Engineer: The surface our binder covers is a patch of loops and neighbouring strands on a collagen-like protein from Bacillales. The binder is a 64-residue minibinder.

Target sequence: MNYYNSHSNRGCNKCNSHTCSCKIKCEVPRVSIGPFRASESAGSTSTTTATCGLCEYGYIYNLTPQTVAIEADVLFDSNGIITPGITHTPGASQITVINPGDYEVTFSVSGTEPNQFGLFINGLPVAGTIYGSGAGTQQNNGQAIISIAANDVLTLRNHSSAAAVGLASVIGGTQANVNASIVIKMLNRNG

Starting binder sequence: DMRYSPEQLRSIARRMEAQDLGYDDLEAYYERLRADMRRSGREDDELAREVLRRIEARMRELAQ

A model of the two together, with the target as the first chain:
Amino acid sequence: MNYYNSHSNRGCNKCNSHTCSCKIKCEVPRVSIGPFRASESAGSTSTTTATCGLCEYGYIYNLTPQTVAIEADVLFDSNGIITPGITHTPGASQITVINPGDYEVTFSVSGTEPNQFGLFINGLPVAGTIYGSGAGTQQNNGQAIISIAANDVLTLRNHSSAAAVGLASVIGGTQANVNASIVIKMLNRNG
Amino acid sequence: DMRYSPEQLRSIARRMEAQDLGYDDLEAYYERLRADMRRSGREDDELAREVLRRIEARMRELAQ
């Protein structure tokens, strides 16, 4: 049975996501007052076998030097942990998202010039995702919650900057550094 | 350049309807989509042509 006793969007006994595509209903802990100490987790009624955690996520990043022309997409040479529903070929700009849903997307760009970067779906800009850095050594971090349809392609673009933007390696130290990255996490499955 | 599948083209159309894009963003996307169609030999793809027509119509509205 897939019901119960959920009185809030929180308190799932293993999964902190209220929108997980696994077939778990999040359960509100039952608080017992008085002599009974039945914990709020003792009455779990999950009838699905979803394990906790987000169902889709990925970490995609770039280590090698790159110059990103105005209106060009960032190339990512590396994949970290990535689930099967999110695909990226190292060296490509394109991140394909197979399962439709609402996703949290964050990005970081260590540009050598002042810059603006934004998120694009199938080459179309996503409203409200242009983030800027006013100085070449200032990190550009952006985040958004965006609706992504099945098999949409996500890219990160040097959008509306005044110039091409350098992504350098070995900045401020002796190790190769990540100079551009995306983290994507499914918050809600829509389909 | 990416070849857009029919599913992706429908997604593009839906996103354009959901967002209020400005003239410059529409024009840039229009030219990129046309170029991609030309490179991929898909100039007669009816769904892609419909997307282009919707972009043109929106651009004309914004130019008034």
């Amino acid at each position: 049975m897939n019901y119960y006793n959920s009185h809030s969007n929180r308190g799932c006994n293993k999964c902190n996501s209220h929108t997980c595509s696994c077939k778990i209903k999040c359960e509100v802990p039952r608080v017992s007052i008085g002599p009974f100490r039945a914990s709020e987790s003792a009455g779990s009624t999950s009838t699905t076998t979803a394990t906790c955690g987000l169902c889709e996520y990925g970490y995609i990043y770039n280590l090698t030097p790159q110059t990103v022309a105005i209106e060009a997409d960032v190339l990512f040479d590396s994949n970290g942990i990535i689930t099967p529903g999110i695909t990226h070929t190292p060296g490509a700009s394109q991140i394909t998202v197979i399962n439709p849903g609402d996703y949290e997307v964050t990005f970081s760009v260590s540009g050598t010039e002042p810059n603006q970067f934004g998120l694009f779906i199938n080459g179309l800009p996503v409203a409200g995702t242009i983030y800027g850095s006013g100085a070449g050594t200032q990190q550009n971090n952006g985040q958004a919650i965006i609706s992504i349809a099945a098999n949409d392609v996500l890219t990160l673009r040097n959008h509306s900057s005044a110039a091409a933007v350098g992504l350098a390696s070995v900045i401020g130290g002796t190790q190769a550094n990540v100079n551009a990255s995306i983290v994507i996490k499914m918050l809600n499955r829509n389909g | 350049d990416m070849r857009y599948s029919p599913e992706q083209l429908r997604s593009i159309a839906r996103r354009m309807e959901a967002q209020d894009l400005g003239y410059d963003d529409l024009e840039a996307y229009y030219e990129r989509l046309r170029a991609d169609m030309r490179r991929s030999g898909r100039e007669d793809d009816e769904l892609a042509r419909e997307v282009l027509r919707r972009i043109e119509a929106r651009m004309r509205e914004l130019a008034q």

How do they meet?

Analyst: The binder's first two helices and their connecting loop lie against the target from Ile121 to Ala127 and from Ser147 to Val153. All structures and outcomes here come from computer prediction, and none is confirmed by experiment. Each round is compared with the parent, the best design so far.

Engineer: Does methionine in place of Asp25 give the target a stronger partner than the parent?

Analyst: No, a much weaker one is predicted. Asp25, in the binder's second helix, rests against the target's Pro125. Methionine might seem a natural neighbour for a proline ring, but the variant cannot be placed reliably on the target. The site may need something short and polar.

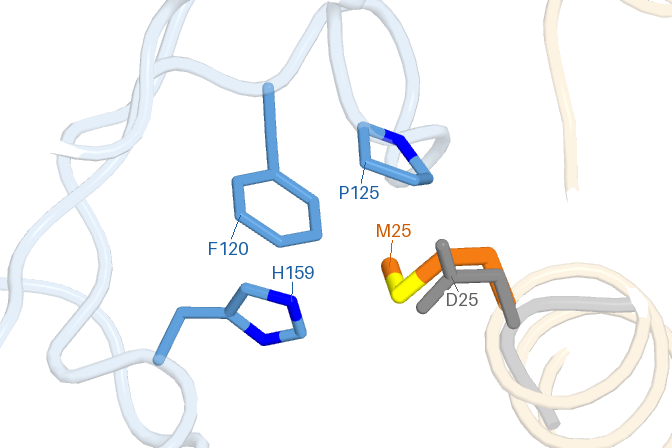
Methionine in place of Asp25, overlaid on the parent's pose near target Phe120, Pro125 and His159, with the old side chain gray, the new one orange and target residues blue. Throughout, dashed lines are the polar contacts of just the one model drawn; the discussion ignores those that don't recur across predictions.

Engineer: True or false: methionine in place of Gln19 changes binding very little.

Analyst: False; predicted binding deteriorates. From the binder's connecting loop, Gln19 hydrogen-bonds to the target backbone at Pro125 and Ala127 and lies against Ala127. Methionine has similar reach but lacks the amide, which probably explains why no dependable pose emerges.

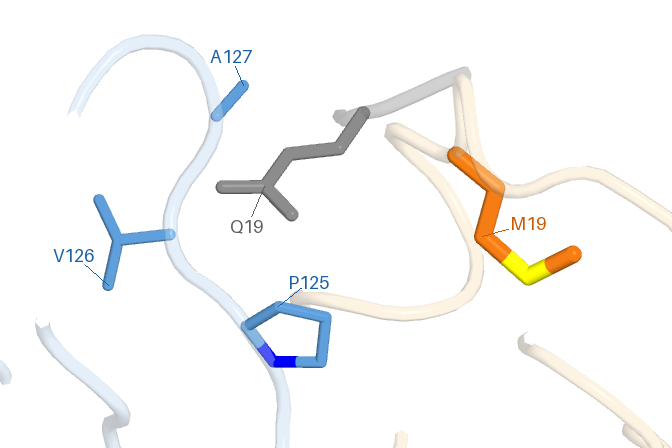
Methionine in place of Gln19, with target Pro125, Val126 and Ala127.

Engineer: Does isoleucine in place of Glu7 make the binder stick better?

Analyst: No, it is expected to make binding worse. Glu7, in the first helix, leans on the target's Ala150 and hydrogen-bonds to Asn151. Isoleucine's side chain cannot make that bond, a plausible reason the variant's position on the target becomes uncertain.

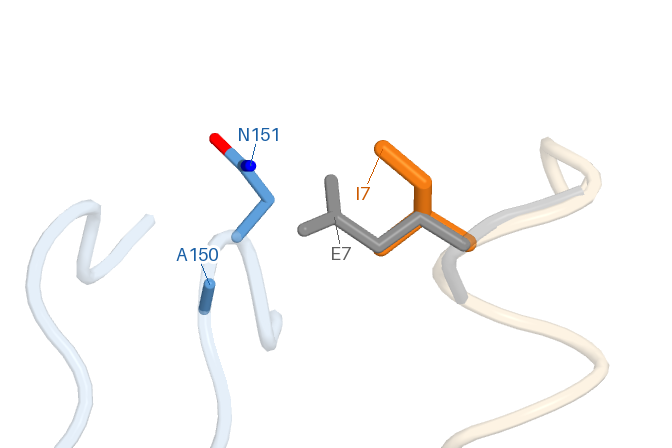
Isoleucine in place of Glu7, with target Ala150 and Asn151.

Engineer: Sort alanine in place of Asp25: stronger binder, weaker binder or no change?

Analyst: Weaker binder, by prediction. The aspartate's contact with target Pro125 gives way to an unresolved pose. Alanine is small, so bulk alone seems not to account for the trouble at this position.

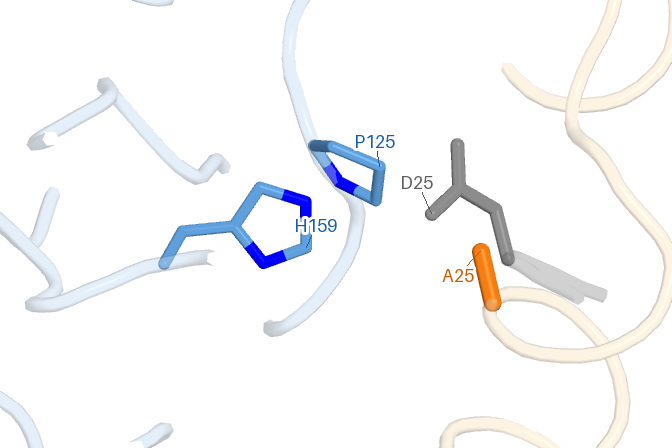
Alanine in place of Asp25, with target Pro125 and His159.

Engineer: Would glutamate in place of Asp25 make a stronger partner?

Analyst: No, a weaker one in the model. Glutamate keeps the charge and adds a methylene, yet the fit against target Pro125 can no longer be established. I infer that the carboxylate's exact position matters.

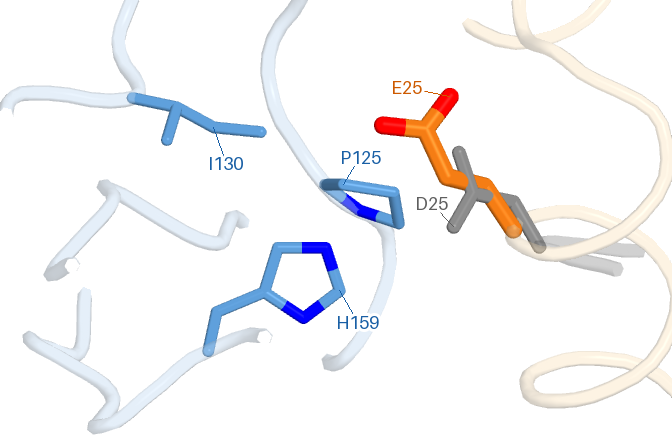
Glutamate in place of Asp25, with target Pro125, Ile130 and His159.

Engineer: True or false: isoleucine in place of Leu21 makes little difference.

Analyst: False; computed binding improves, and this becomes the parent. Both side chains reach from the connecting loop to the target's Leu124, so the contacts don't explain the gain. Isoleucine branches closer to the backbone, which may steady the loop or suit that hydrophobic surface better.

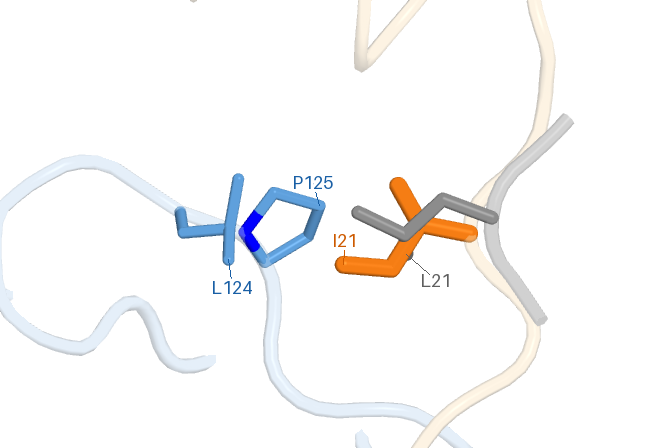
Isoleucine in place of Leu21, with target Leu124 and Pro125.

Engineer: Does aspartate in place of Glu7 help the binder hold on?

Analyst: No, predicted binding gets worse. The shorter side chain only grazes the target's Asn151, giving up the hydrogen bond and the Ala150 contact. The binder's Tyr4 and Tyr29 also lose their bonds to the backbone of target Asn122. Alongside the isoleucine result, this suggests position 7 needs both reach and a polar tip.

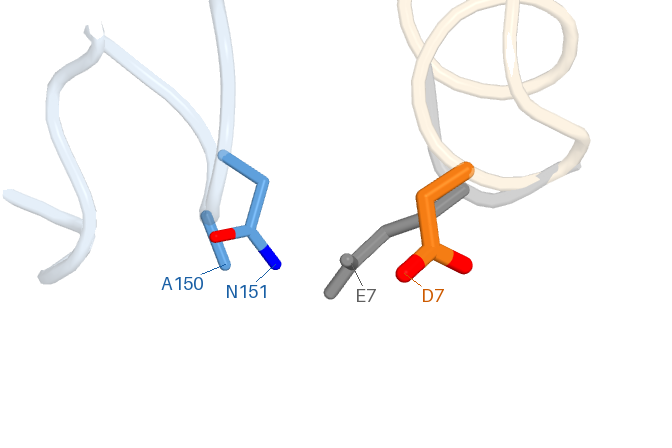
Aspartate in place of Glu7, with target Ala150 and Asn151.

Engineer: Which bin for phenylalanine in place of Tyr29: stronger, weaker or unchanged?

Analyst: Stronger, as modelled, so it joins Ile21 in the parent. The second-helix ring still covers the target's Gly123 and Leu124, though its hydrogen bond to the Asn122 backbone goes with the hydroxyl.

Elsewhere, binder Gln8 trades its bond to the Asn151 backbone for one to Asn122 and touches Val153, while binder Ile12 reaches Leu124. Binder Tyr4 loses its Asn122 backbone bond, and Arg15 leaves Ile121. Perhaps a purely hydrophobic ring settles better here, but the cause is hard to single out.

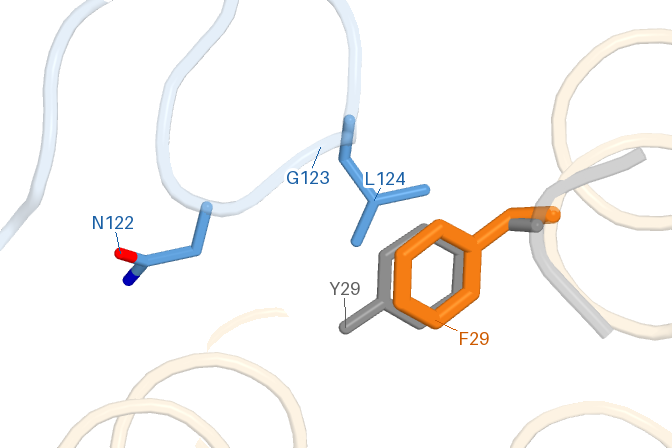
Phenylalanine in place of Tyr29, with target Asn122, Gly123 and Leu124.

Engineer: Does threonine in place of Arg32 give the target a stronger partner?

Analyst: No, an equivalent one is predicted, so Arg32 stays. Threonine removes a positive charge near the target's Arg157 but finds no lasting contact of its own. Binder residues Tyr4, Gln8 and Arg15 shift back toward their earlier contacts. Any repulsion between the arginines apparently costs little.

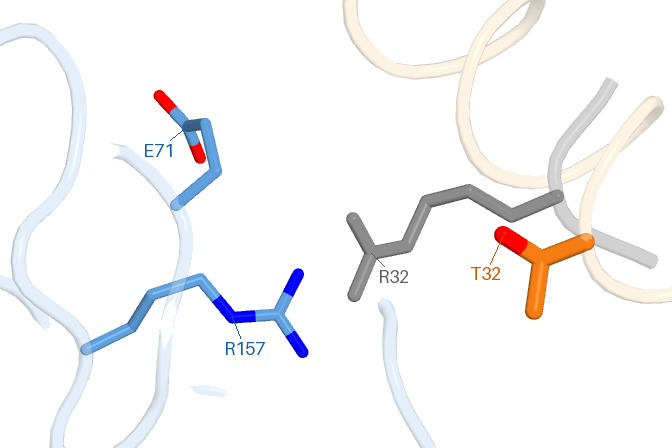
Threonine in place of Arg32, with target Glu71 and Arg157.

Engineer: True or false: on this parent, methionine in place of Asp25 changes binding very little.

Analyst: False; modelled binding deteriorates sharply. Aspartate still sits against target Pro125, and methionine again leaves the pose in doubt. Ile21 and Phe29 do not compensate.

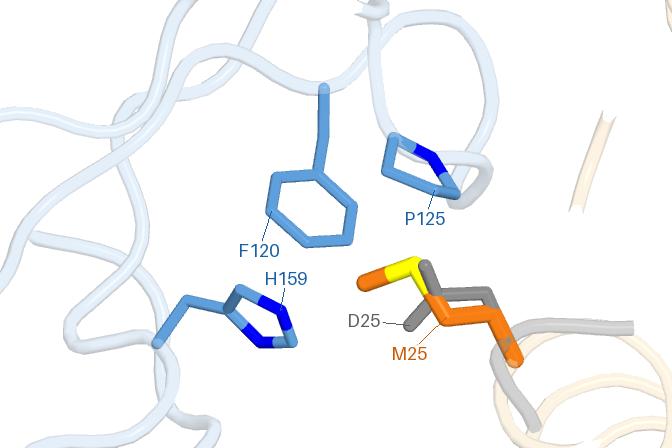
Methionine in place of Asp25, with target Phe120, Pro125 and His159.

Engineer: Does serine in place of Asp25 make it stick better?

Analyst: No, it is predicted to make binding far worse. The contact with target Pro125 is replaced by no trustworthy arrangement, so being short and polar is not enough. All the substitutions here fit a need for a carboxylate at aspartate's length.

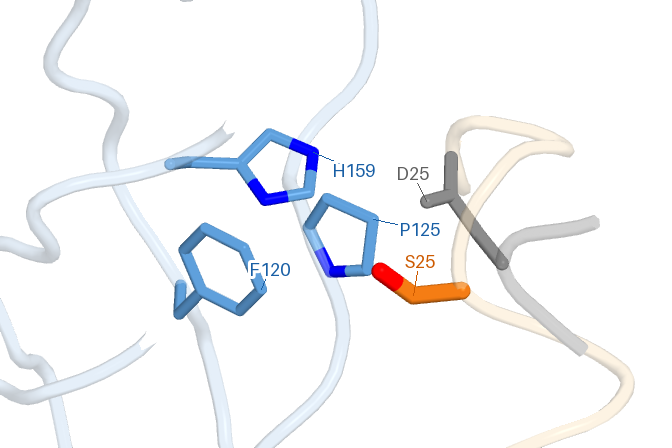
Serine in place of Asp25, with target Phe120, Pro125 and His159.

Engineer: Stronger, weaker or no change for phenylalanine in place of Arg15?

Analyst: A much weaker binder, computationally. In this parent, Arg15 extends from the first helix, lies along the target's Leu124 and hydrogen-bonds to the backbone of Leu124 and Pro125. An aromatic ring cannot donate those bonds, which may be why the variant finds no convincing placement.

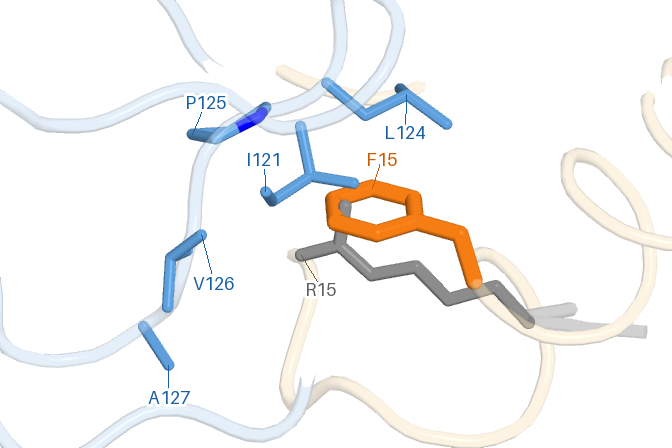
Phenylalanine in place of Arg15, overlaid on the parent's pose, with target Ile121, Leu124, Pro125, Val126 and Ala127.

Engineer: Does lysine in place of Arg15 offer a stronger partner?

Analyst: No, a far weaker one is expected. Lysine gives up the Leu124 and Pro125 contacts, instead touching target Ile121, bonding to the Ser147 backbone and forming a salt bridge with Asp152. Binder Gln8 loses its bond to Asn122. Arginine makes those same alternative contacts in the starting design, so they don't explain the size of the drop. Its broad guanidinium group may matter beyond the charge.

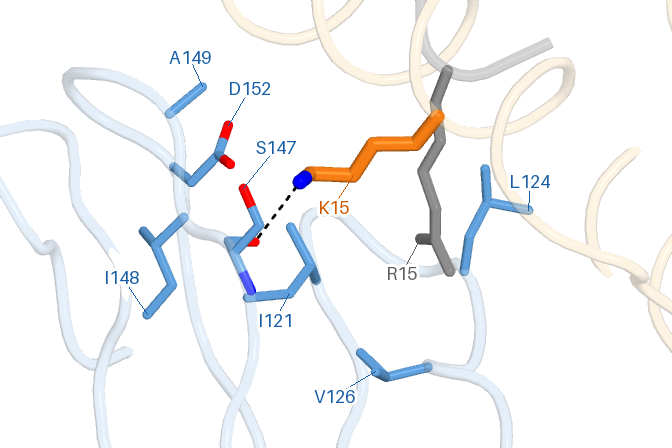
Lysine in place of Arg15, with target residues including Ile121, Leu124, Ser147 and Asp152.

Engineer: True or false: proline in place of Asp20 leaves binding much as it is.

Analyst: False; predicted binding improves, and Pro20 enters the parent. Either residue merely brushes the target's Ala127. Elsewhere, binder Tyr4 and Gln8 regain their backbone bonds to Asn122 and Asn151, and Glu7 rests on Ala150. Gln8 lets go of Val153 and its Asn122 bond, and Arg15 drops its Leu124 backbone bond.

Similar shifts bring no gain with threonine at 32, so they are an incomplete explanation. Proline may stiffen the loop between the contacting residues Gln19 and Ile21.

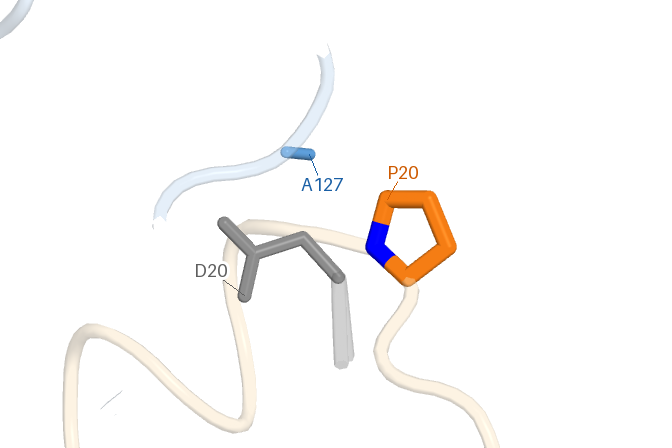
Proline in place of Asp20, with target Ala127.

Engineer: Does arginine in place of Glu31 improve the grip?

Analyst: No, computed binding stays roughly where it is, and Glu31 remains. Neither side chain at this second-helix position keeps contact with the target, which probably explains why reversing the charge matters so little.

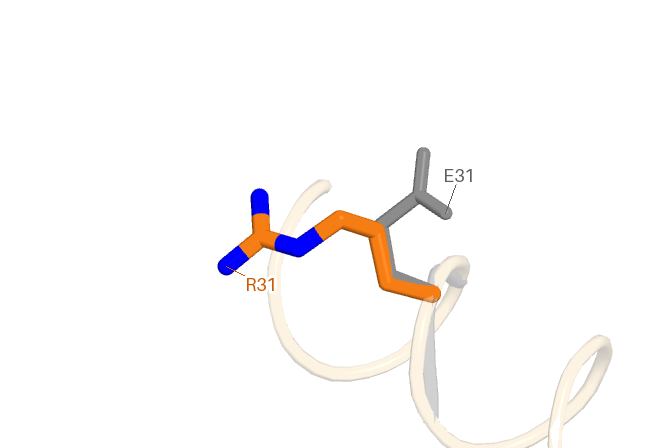
Arginine in place of Glu31, with no target residue close enough to be drawn.

Engineer: How would you bin lysine in place of Met16?

Analyst: As a much weaker binder in the prediction. Met16, in the first helix, only skims the target's Leu124, yet with lysine there is no credible pose. So light a contact hardly explains that. A charge may be unwelcome beside the hydrophobic patch, or may disturb the binder's own packing.

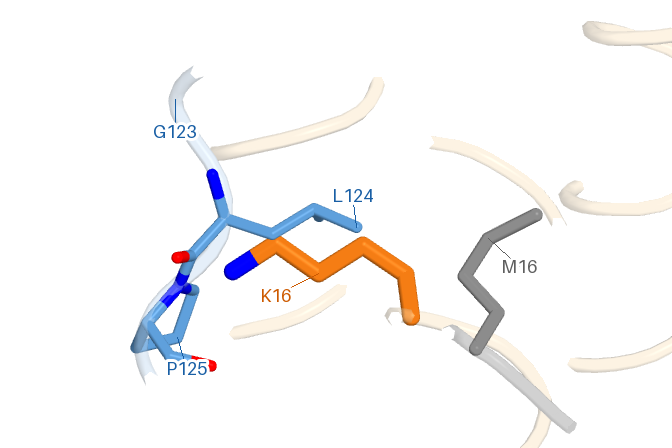
Lysine in place of Met16, overlaid on the parent's pose, with target Gly123, Leu124 and Pro125.

Engineer: Which design comes out best overall?

Analyst: The one carrying Pro20, Ile21 and Phe29. Its interface is confidently modelled, and its predicted binding is far better than the starting design's.

Final binder sequence: DMRYSPEQLRSIARRMEAQPIGYDDLEAFYERLRADMRRSGREDDELAREVLRRIEARMRELAQ

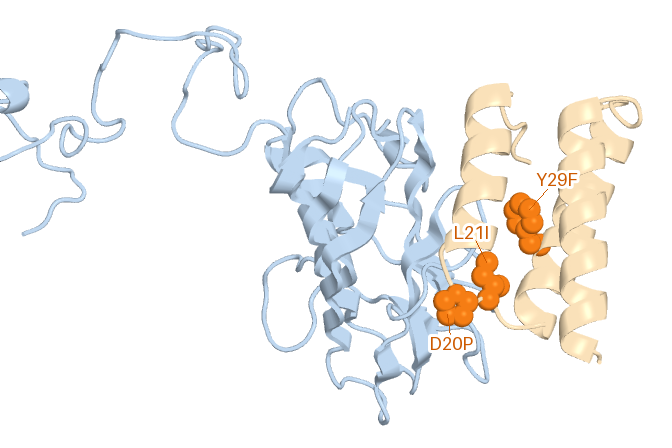
The final complex, with the target pale blue, the binder pale orange and the side chains that differ from the start as orange spheres.

Engineer: What does this target want from a binder?

Analyst: The predictions favor hydrophobic cover for the target's Leu124, supplied by binder Ile12, Ile21 and Phe29, with proline at 20 in the connecting loop.

Around that patch they favor precisely sized polar side chains. In the final model, binder Asp25 meets Pro125 and hydrogen-bonds to His159, while Arg15 bonds to the Ser147 backbone and pairs with Asp152. Binder Gln19 holds the backbone of Pro125 and Ala127, and Glu7 reaches Asn151. Binder Tyr4, Gln8 and Ser11 add bonds to Asn122, Asn151 and Asp152 respectively, though no round substitutes them.

Positions 31 and 32 look tolerant. The predictions argue against lysine at 16, against hydrophobic replacements at 7, 15, 19 and 25, and even against substitutions that preserve the charge at 7, 15 and 25.